The target is a bacterial DUF4258 domain-containing protein: MHLSRAAGSFLAQLERTGYNLSMVNWRRFRPADFEYDFDADKLAAHRVTFEEAVECFFSDFEVRRNKSYPDRFQLIGTTIGGRQLKIIFQLKPNQIVRIITGWPL

The starting binder is a nanobody, numbered sequentially along its chain: EVQLVESGGGLVQPGGSLTLSCAASGFTLSDYRMAWYRQAPGKKRELVAAIDLDGSPFYMDSVKGRFTISRDNAKNSVYLQMNSLRAEDTAVYYCARFGVSPGGKASWGQGTLVTVSS

The predicted pose of the binder on its target:
């Protein structure tokens, strides 16, 4: 769906109902904690650390849906050191973010 | 123009407490996510705690349960209450503002030294 900033912005607020998983209000999202598989450590294959991935969630980030995996999301954010990253994550109950992988853009 | 000034560091015994302050100027604190980082001698700078726009905190595991980050947007300030201090907490502590759209870089203070000595 192509929503213009002027025409469709109010419908993007549907996520405030709390029931539409596809319409989460990412502007108001506040991670409570993070989970990550340090044994698989998929971030390391792309020279990204867990700390860098966490930092992206405190940047001025964007979130996009993953149409192939509806329970996964793509975050585009910036580390404190200025690296722009794409982070693949799942949102779990209680605002827990499970970081799956990521790479530099 | 953007400035972050840390204060409150000092020498403290293990098990002791300190409160760090970060006075911000040149921007509206309530528009930005903020963090505390630290750098021990010979180590890379590391994230300690972050605080979101609404005051929701996040802590790295090494400090969870001992440190508390807070913000006072009316005073344009961020705080780090450090309790149960350990020798491993010895570091220069830096306040940071997470990056912004134009420019993309974080802003840093000059740091305040915390020494935990047994």
């Amino acid at each position: 769906m192509h929503l213009s900033r002027a025409a469709g912005s109010f419908l993007a607020q549907l996520e405030r109902t709390g029931y539409n998983l596809s319409m989460v209000n990412w502007r108001r999202f506040r991670p409570a904690d993070f989970e990550y598989d340090f044994d698989a450590d998929k971030l390391a294959a792309h020279r990204v650390t867990f700390e860098e991935a966490v930092e992206c969630f405190f940047s001025d980030f964007e979130v996009r849906r993953n149409k192939s995996y509806p329970d996964r999301f793509q975050l585009i954010g910036t580390t404190i050191g200025g690296r722009q990253l794409k982070i693949i994550f799942q949102l779990k109950p209680n605002q827990i973010v499970r970081i799956i992988t990521g790479w530099p853009l | 123009e953007v400035q972050l000034v840390e204060s409150g560091g000092g020498l403290v015994q293990p098990g002791g407490s300190l409160t760090l302050s970060c006075a911000a100027s040149g921007f509206t604190l309530s528009d930005y996510r903020m963090a505390w980082y630290r750098q021990a001698p010979g180590k890379k700078r590391e994230l300690v705690a972050a605080i979101d726009l609404d005051g929701s905190p996040f802590y790295m595991d090494s400090v969870k349960g001992r440190f508390t980050i807070s913000r006072d947007n009316a005073k344009n300030s961020v705080y780090l209450q450090m309790n149960s201090l350990r020798a491993e907490d010895t570091a220069v502590y830096y306040c940071a503002r997470f990056g912004v759209s134009p420019g993309g870089k974080a802003s840093w203070g000059q740091g305040t030294l915390v020494t935990v000595s047994s």

All structures and binding outcomes here are computed predictions, with no experiments behind them.

The first variant combines the binder mutations Arg33→Met, Ala50→Phe and Gly104→Tyr, and the predicted effect on binding is strongly unfavorable. In the starting design, Arg33 in CDR1 and Ala50 in CDR2 rest against target Phe58, while Gly104 in CDR3 grazes target Gly82. The variant cannot be placed reliably on the target. A large ring at position 50 may crowd the interface, but any of the three mutations could be responsible.

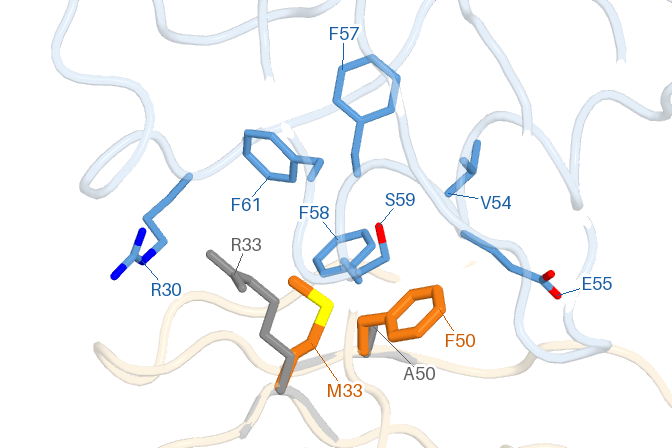
Arg33→Met and Ala50→Phe overlaid on the earlier pose, with old side chains in gray, new ones in orange and target residues, including Arg30 and Phe58, in blue. These views use one predicted model apiece and draw its polar contacts as dashes; a bond that most other predictions lack is treated as absent in the text.

Per the model, Phe58→Lys probably lowers affinity sharply. The binder has its own Phe58, in CDR2, which nestles against target Phe34, Val54 and Phe58. With lysine there, no convincing complex forms, plausibly because a charged group is costly to bury in such an oily patch.

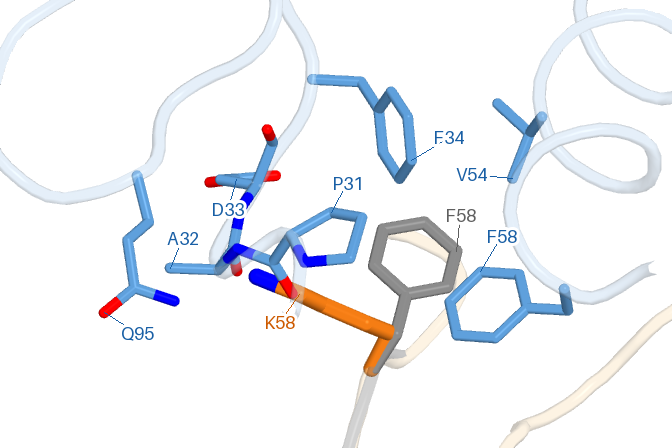
Binder Phe58→Lys overlaid on the earlier pose, beside target Phe34, Val54 and Phe58.

Predicted binding after Ala50→Lys and Arg97→Lys: greatly reduced, tentatively. Binder Ala50 sits against target Phe58, whereas Arg97 in CDR3 only brushes target Ile80. The variant has no dependable pose to inspect, but a long, charged side chain seems a poor fit where a methyl group meets an aromatic ring.

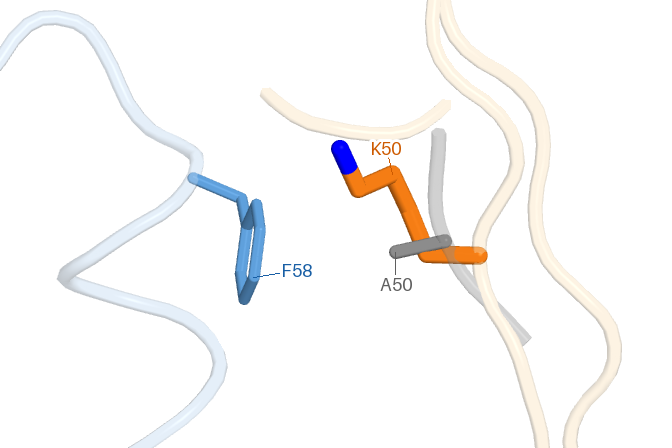
Ala50→Lys next to target Phe58.

For Arg33→His with Ala106→Ser, the computed call is strongly unfavorable. Binder Arg33 leans on target Phe58, close to the like charge of target Arg30, and Ala106 in CDR3 touches target Ile80. Histidine should ease that repulsion, yet the model finds no clear binding mode. Losing arginine's reach or putting a hydroxyl beside isoleucine may outweigh any relief.

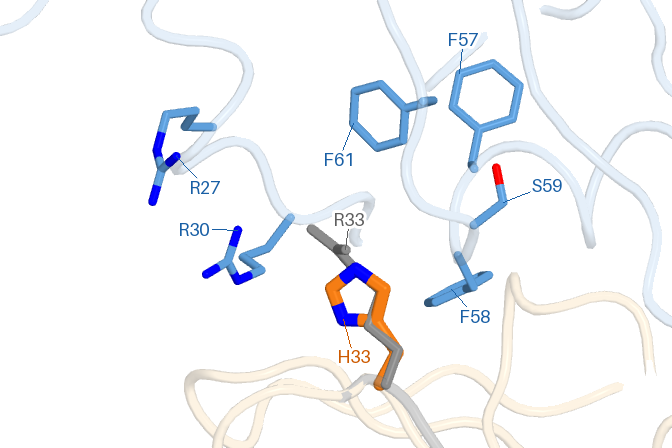
Arg33→His overlaid on the earlier pose, near target Arg27, Arg30 and Phe58.

The model suggests that Arg33→Trp with Phe98→Val lowers affinity by a wide margin. Binder Phe98, in CDR3, lies across target Glu55, Phe58 and Ile80, and binder Arg33 touches the same target ring. The variant's placement is uncertain. Valine may be too short to span that surface, or tryptophan too bulky for its site.

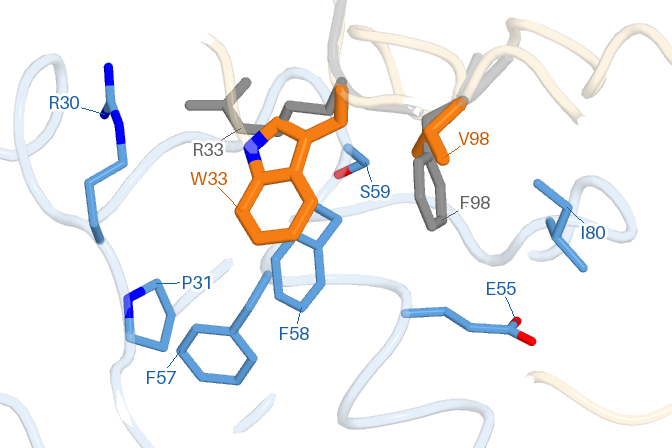
Arg33→Trp and Phe98→Val overlaid on the earlier pose, with target Arg30, Glu55, Phe58 and Ile80.

Expected binding after Leu53→Arg and Phe58→Ala, both in CDR2: much weaker, provisionally. Binder Leu53 skims target Arg30, so arginine could bring like charges together, while alanine removes the ring that meets target Phe34, Val54 and Phe58. No trustworthy pose emerges, and the starting design remains the running best.

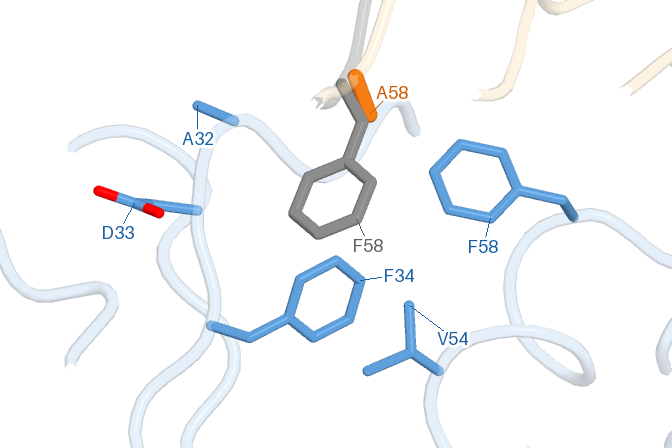
Binder Phe58→Ala facing target Phe34, Val54 and Phe58.

Asp52→Thr is evaluated on its own, and the predicted effect on binding is favorable. This CDR2 residue gives up its salt bridge to target Arg30 but still packs against it. Meanwhile, binder Arg33 no longer sits close to that positive charge and gains a hydrogen bond to the backbone of target Arg27, and binder Pro102 now meets target Gln84. These adjustments appear to be worth more than the lost salt bridge. The variant becomes the running best.

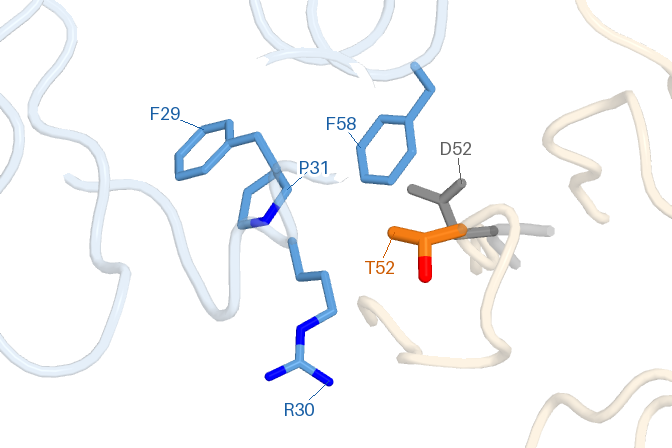
Asp52→Thr among target Phe29, Arg30, Pro31 and Phe58.

According to the model, Ser56→Met with Phe58→Leu probably weakens binding severely. In the running best, Ser56 in CDR2 lies against target Arg30, and binder Phe58 covers target Asp33, Phe34, Val54 and Phe58. The variant lacks a credible bound arrangement. Leucine keeps position 58 hydrophobic, so its shape may be at fault, or else the added length of methionine.

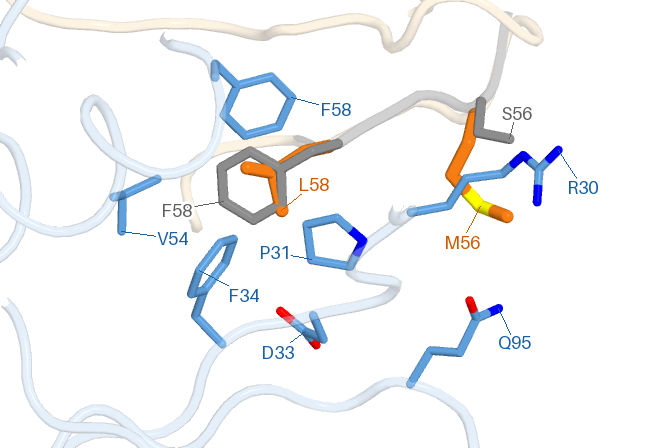
Binder Ser56→Met and Phe58→Leu near target Arg30, Phe34, Val54 and Phe58.

Modelled binding after Ala106→Gly: greatly reduced, tentatively. The mutation removes only the methyl group that touches target Ile80, yet the binder can no longer be positioned with confidence. In this sequence context, the lost packing or glycine's extra flexibility may unsettle CDR3.

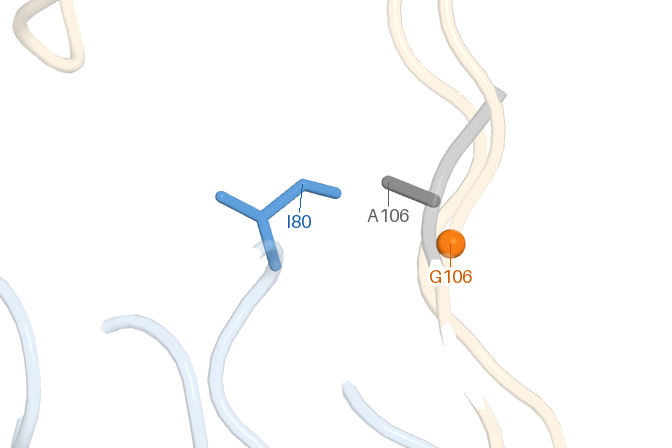
Ala106→Gly beside target Ile80.

Pro102→His and Ala106→Ile are assessed together, and the prediction is strongly unfavorable. In the running best, these CDR3 positions rest on target Gln84 and Ile80, respectively. The variant gives no reliable complex. Removing proline could loosen the loop, and isoleucine could overfill the space beside target Ile80, but the two effects cannot be separated.

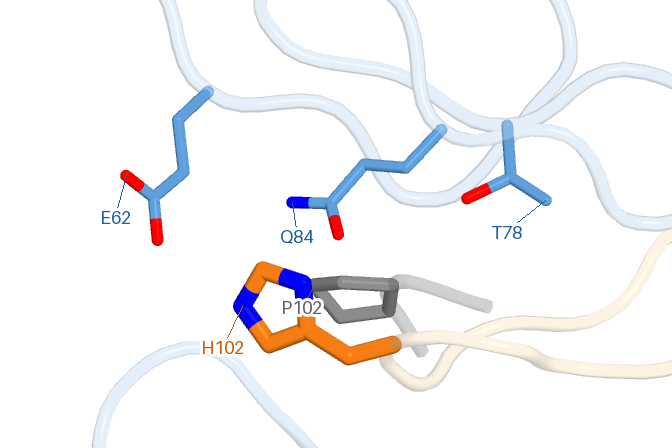
Pro102→His overlaid on the earlier pose, near target Glu62, Thr78 and Gln84.

Per the model, Phe98→Gly, Gly99→Ala and Val100→Thr together probably lower affinity. Glycine at 98 gives up the ring's packing against target Glu55, Phe58 and Ile80. Its neighbors engage more closely: Ala99 forms a backbone hydrogen bond with target Asp60 and touches target Thr78, while Thr100 settles against that same aspartate. Binder Arg33 and Pro102 also gain contacts.

In the binder's framework, however, Tyr37 loses its hydrogen bond to target Glu55, and Leu47 lets go of target Glu51. The binder seems to shift toward its loops at the framework's expense, and the mutations are dropped.

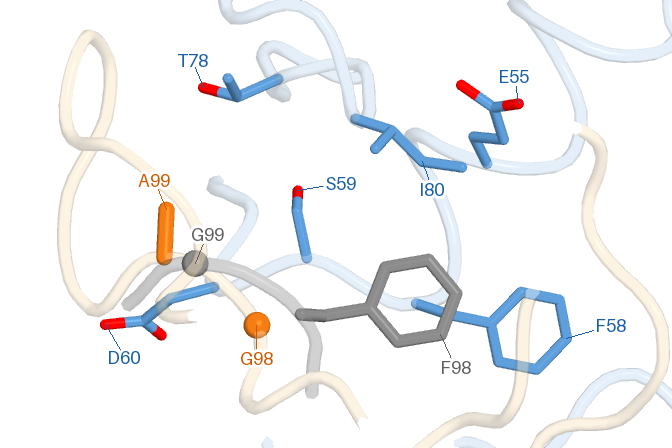
Phe98→Gly and Gly99→Ala with target Glu55, Phe58, Asp60, Thr78 and Ile80.

Predicted binding after Gly99→Pro and Ser101→Gly: improved, tentatively. Binder Gly99 hardly reaches target Ser59 and Asp60, whereas proline packs against target Ile80. Position 101 stays at the fringe, but binder Val100 now rests on target Asp60. Proline may stiffen CDR3 and add hydrophobic surface while glycine lets the loop turn. Both mutations join Thr52 in the running best.

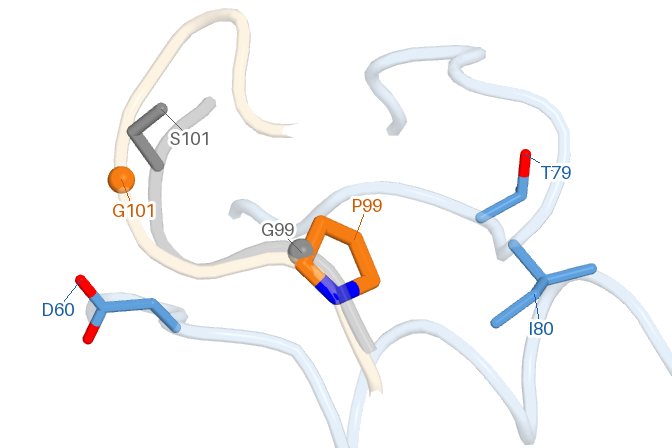
Gly99→Pro and Ser101→Gly near target Asp60, Thr79 and Ile80.

For Arg33→Gln with Asp54→Gly, the computed call on binding is unfavorable. Glutamine still touches target Phe58 and hydrogen-bonds to its backbone, but arginine's bonds to the backbone of target Arg27 and Ser59 disappear. In CDR2, glycine forfeits Asp54's packing and salt bridge with target Arg30 and makes no lasting contact in return. Either loss could explain the decline.

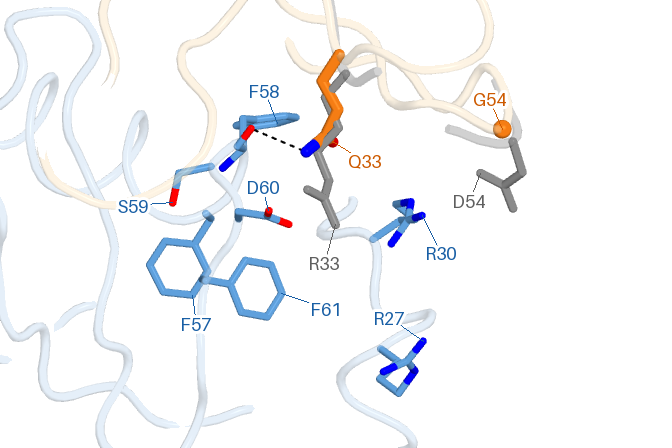
Arg33→Gln and Asp54→Gly with target Arg27, Arg30, Phe58 and Ser59.

The model expects Phe58→Tyr, Phe98→Leu and Gly101→Ser to cut affinity sharply. Tyrosine keeps the same target partners as phenylalanine, and leucine retains target Phe58 and Ile80 but loses Glu55. The restored Ser101 makes a backbone hydrogen bond to target Thr78, while binder Val100 stops packing against target Asp60. These modest changes do not readily explain so large a drop.

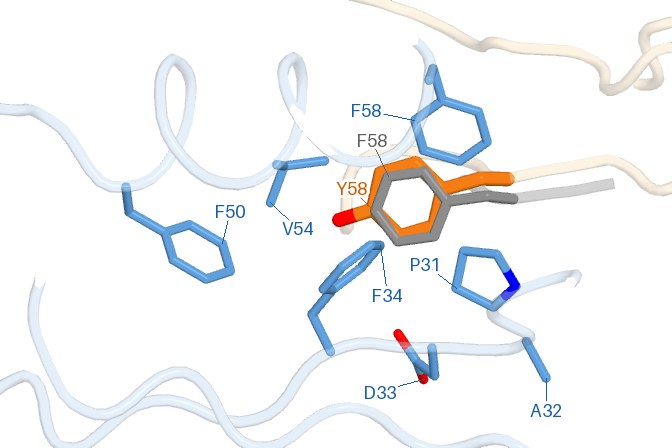
Binder Phe58→Tyr among target Asp33, Phe34, Phe50, Val54 and Phe58.

Computed binding after Asp54→Glu: essentially unchanged, tentatively. The longer acid keeps the salt bridge to target Arg30 and forms another with target Arg28, but no longer packs against Arg30. The trade appears to be even, and the running best keeps Asp54.

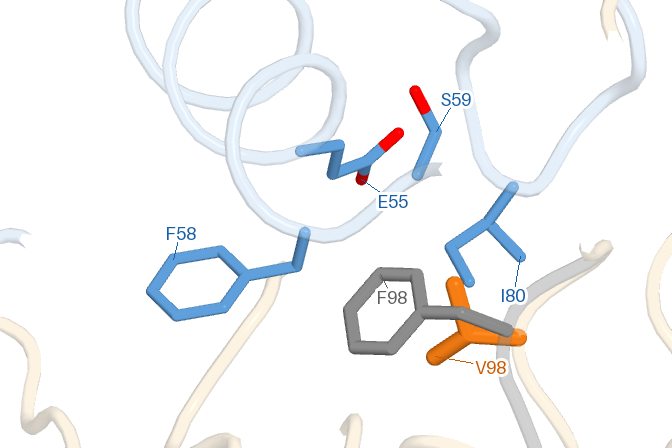
Asp54→Glu beside target Arg28 and Arg30 is covered separately; this view shows Phe98→Val with target Glu55, Phe58, Ser59 and Ile80.

One further variant belongs just before Asp54→Glu in the sequence of trials: Phe98→Val with Gly101→His, for which the predicted call is strongly unfavorable. Binder Phe98 spans target Glu55, Phe58 and Ile80, while Gly101 only grazes target Asp60. The variant has no settled pose. Losing the ring is a plausible cause, though histidine could also disturb the loop. Like Asp54→Glu, it is not carried forward.

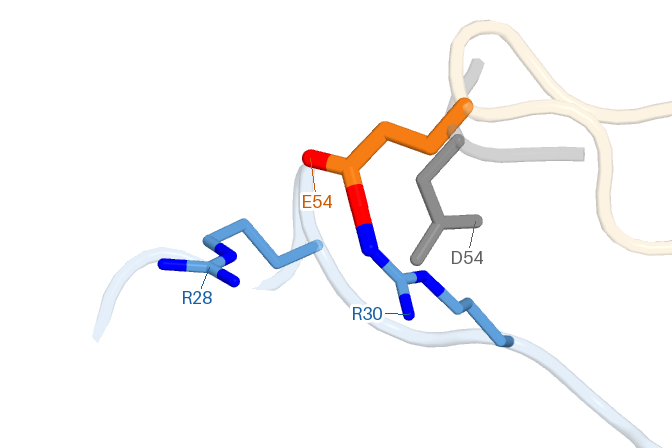
Asp54→Glu beside target Arg28 and Arg30.

Per the model, Phe58→Val, Val100→Thr and Ala106→Gly together probably boost affinity. Binder Val58 keeps target Phe34 and Phe58, exchanging target Asp33 and Val54 for Pro31 and Ala32. Thr100 rests on target Asp60 as valine does, and Gly106 replaces side-chain packing with a backbone-to-backbone hydrogen bond to target Ile80.

Ala106→Gly fares very poorly alone in an earlier background, so context evidently matters. Perhaps the loop containing Pro99 now positions glycine to make that bond. No single mutation can take the credit, and all three enter the running best.

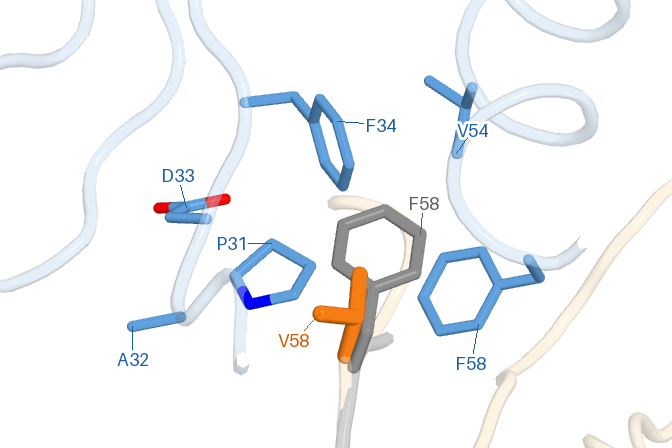
Binder Phe58→Val with target Pro31, Ala32, Phe34 and Phe58.

Predicted binding after Leu53→Arg and Asp54→Glu: about the same, tentatively. Binder position 53 trades packing against target Arg27 for a salt bridge to target Asp60, while Glu54 touches target Arg30 without a salt bridge. Binder Thr100 gains a backbone hydrogen bond with target Asp60. However, binder Arg33 and Ser56 lose their hydrogen bonds to target Arg27 and Arg30, respectively, and binder Pro99 leaves target Thr78. Gains and losses seem to cancel, so neither mutation is kept.

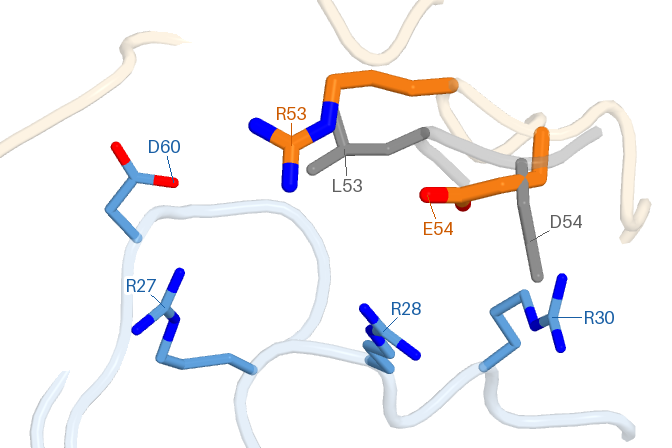
Leu53→Arg and Asp54→Glu near target Arg27, Arg28, Arg30 and Asp60.

The best design overall carries Asp52→Thr, Phe58→Val, Gly99→Pro, Val100→Thr, Ser101→Gly and Ala106→Gly. Its interface is modelled with confidence, and it is predicted to bind far better than the starting nanobody.

Its sequence is: EVQLVESGGGLVQPGGSLTLSCAASGFTLSDYRMAWYRQAPGKKRELVAAITLDGSPVYMDSVKGRFTISRDNAKNSVYLQMNSLRAEDTAVYYCARFPTGPGGKGSWGQGTLVTVSS

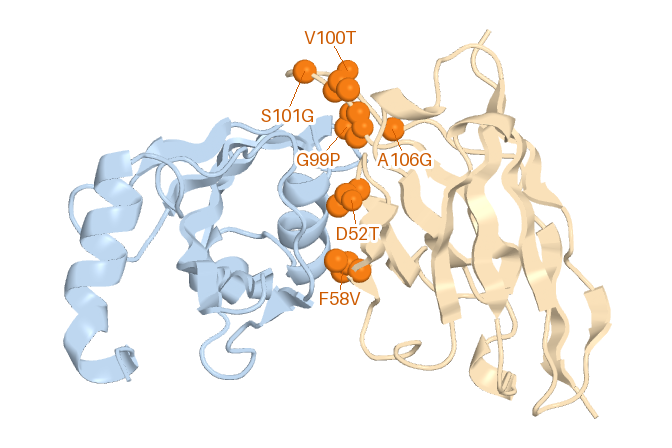
The whole final complex, with the target in pale blue, the binder in pale orange and side chains that differ from the start as orange spheres.

Against this target, the predictions favor a binder that covers target Phe58 and Ile80 with closely fitted hydrophobic groups. Binder Phe98 bridges the two, supported by a small Ala50 at the first and by Tyr37, Pro99 and Trp108 at the second. Every variant replacing Phe98 or enlarging Ala50 fares worse, although always alongside other mutations. Binder position 58 suits phenylalanine or, in the final context, valine. Position 106 seems best kept small, with glycine working only in suitable surroundings.

Around that core, the predictions favor polar partners: binder Arg33 for the backbone of target Arg27 and Ser59, an acid at 54 and Ser56 for target Arg30, and threonine over aspartate at 52. The framework contributes too, with Tyr37, the Leu47 backbone and Lys64 meeting target Glu55, Glu51 and Asp33, respectively. The models argue against putting lysine into the hydrophobic patch, replacing Arg33, or gaining loop contacts at the cost of framework ones. A new salt bridge brings no predicted benefit here when other contacts are lost with it.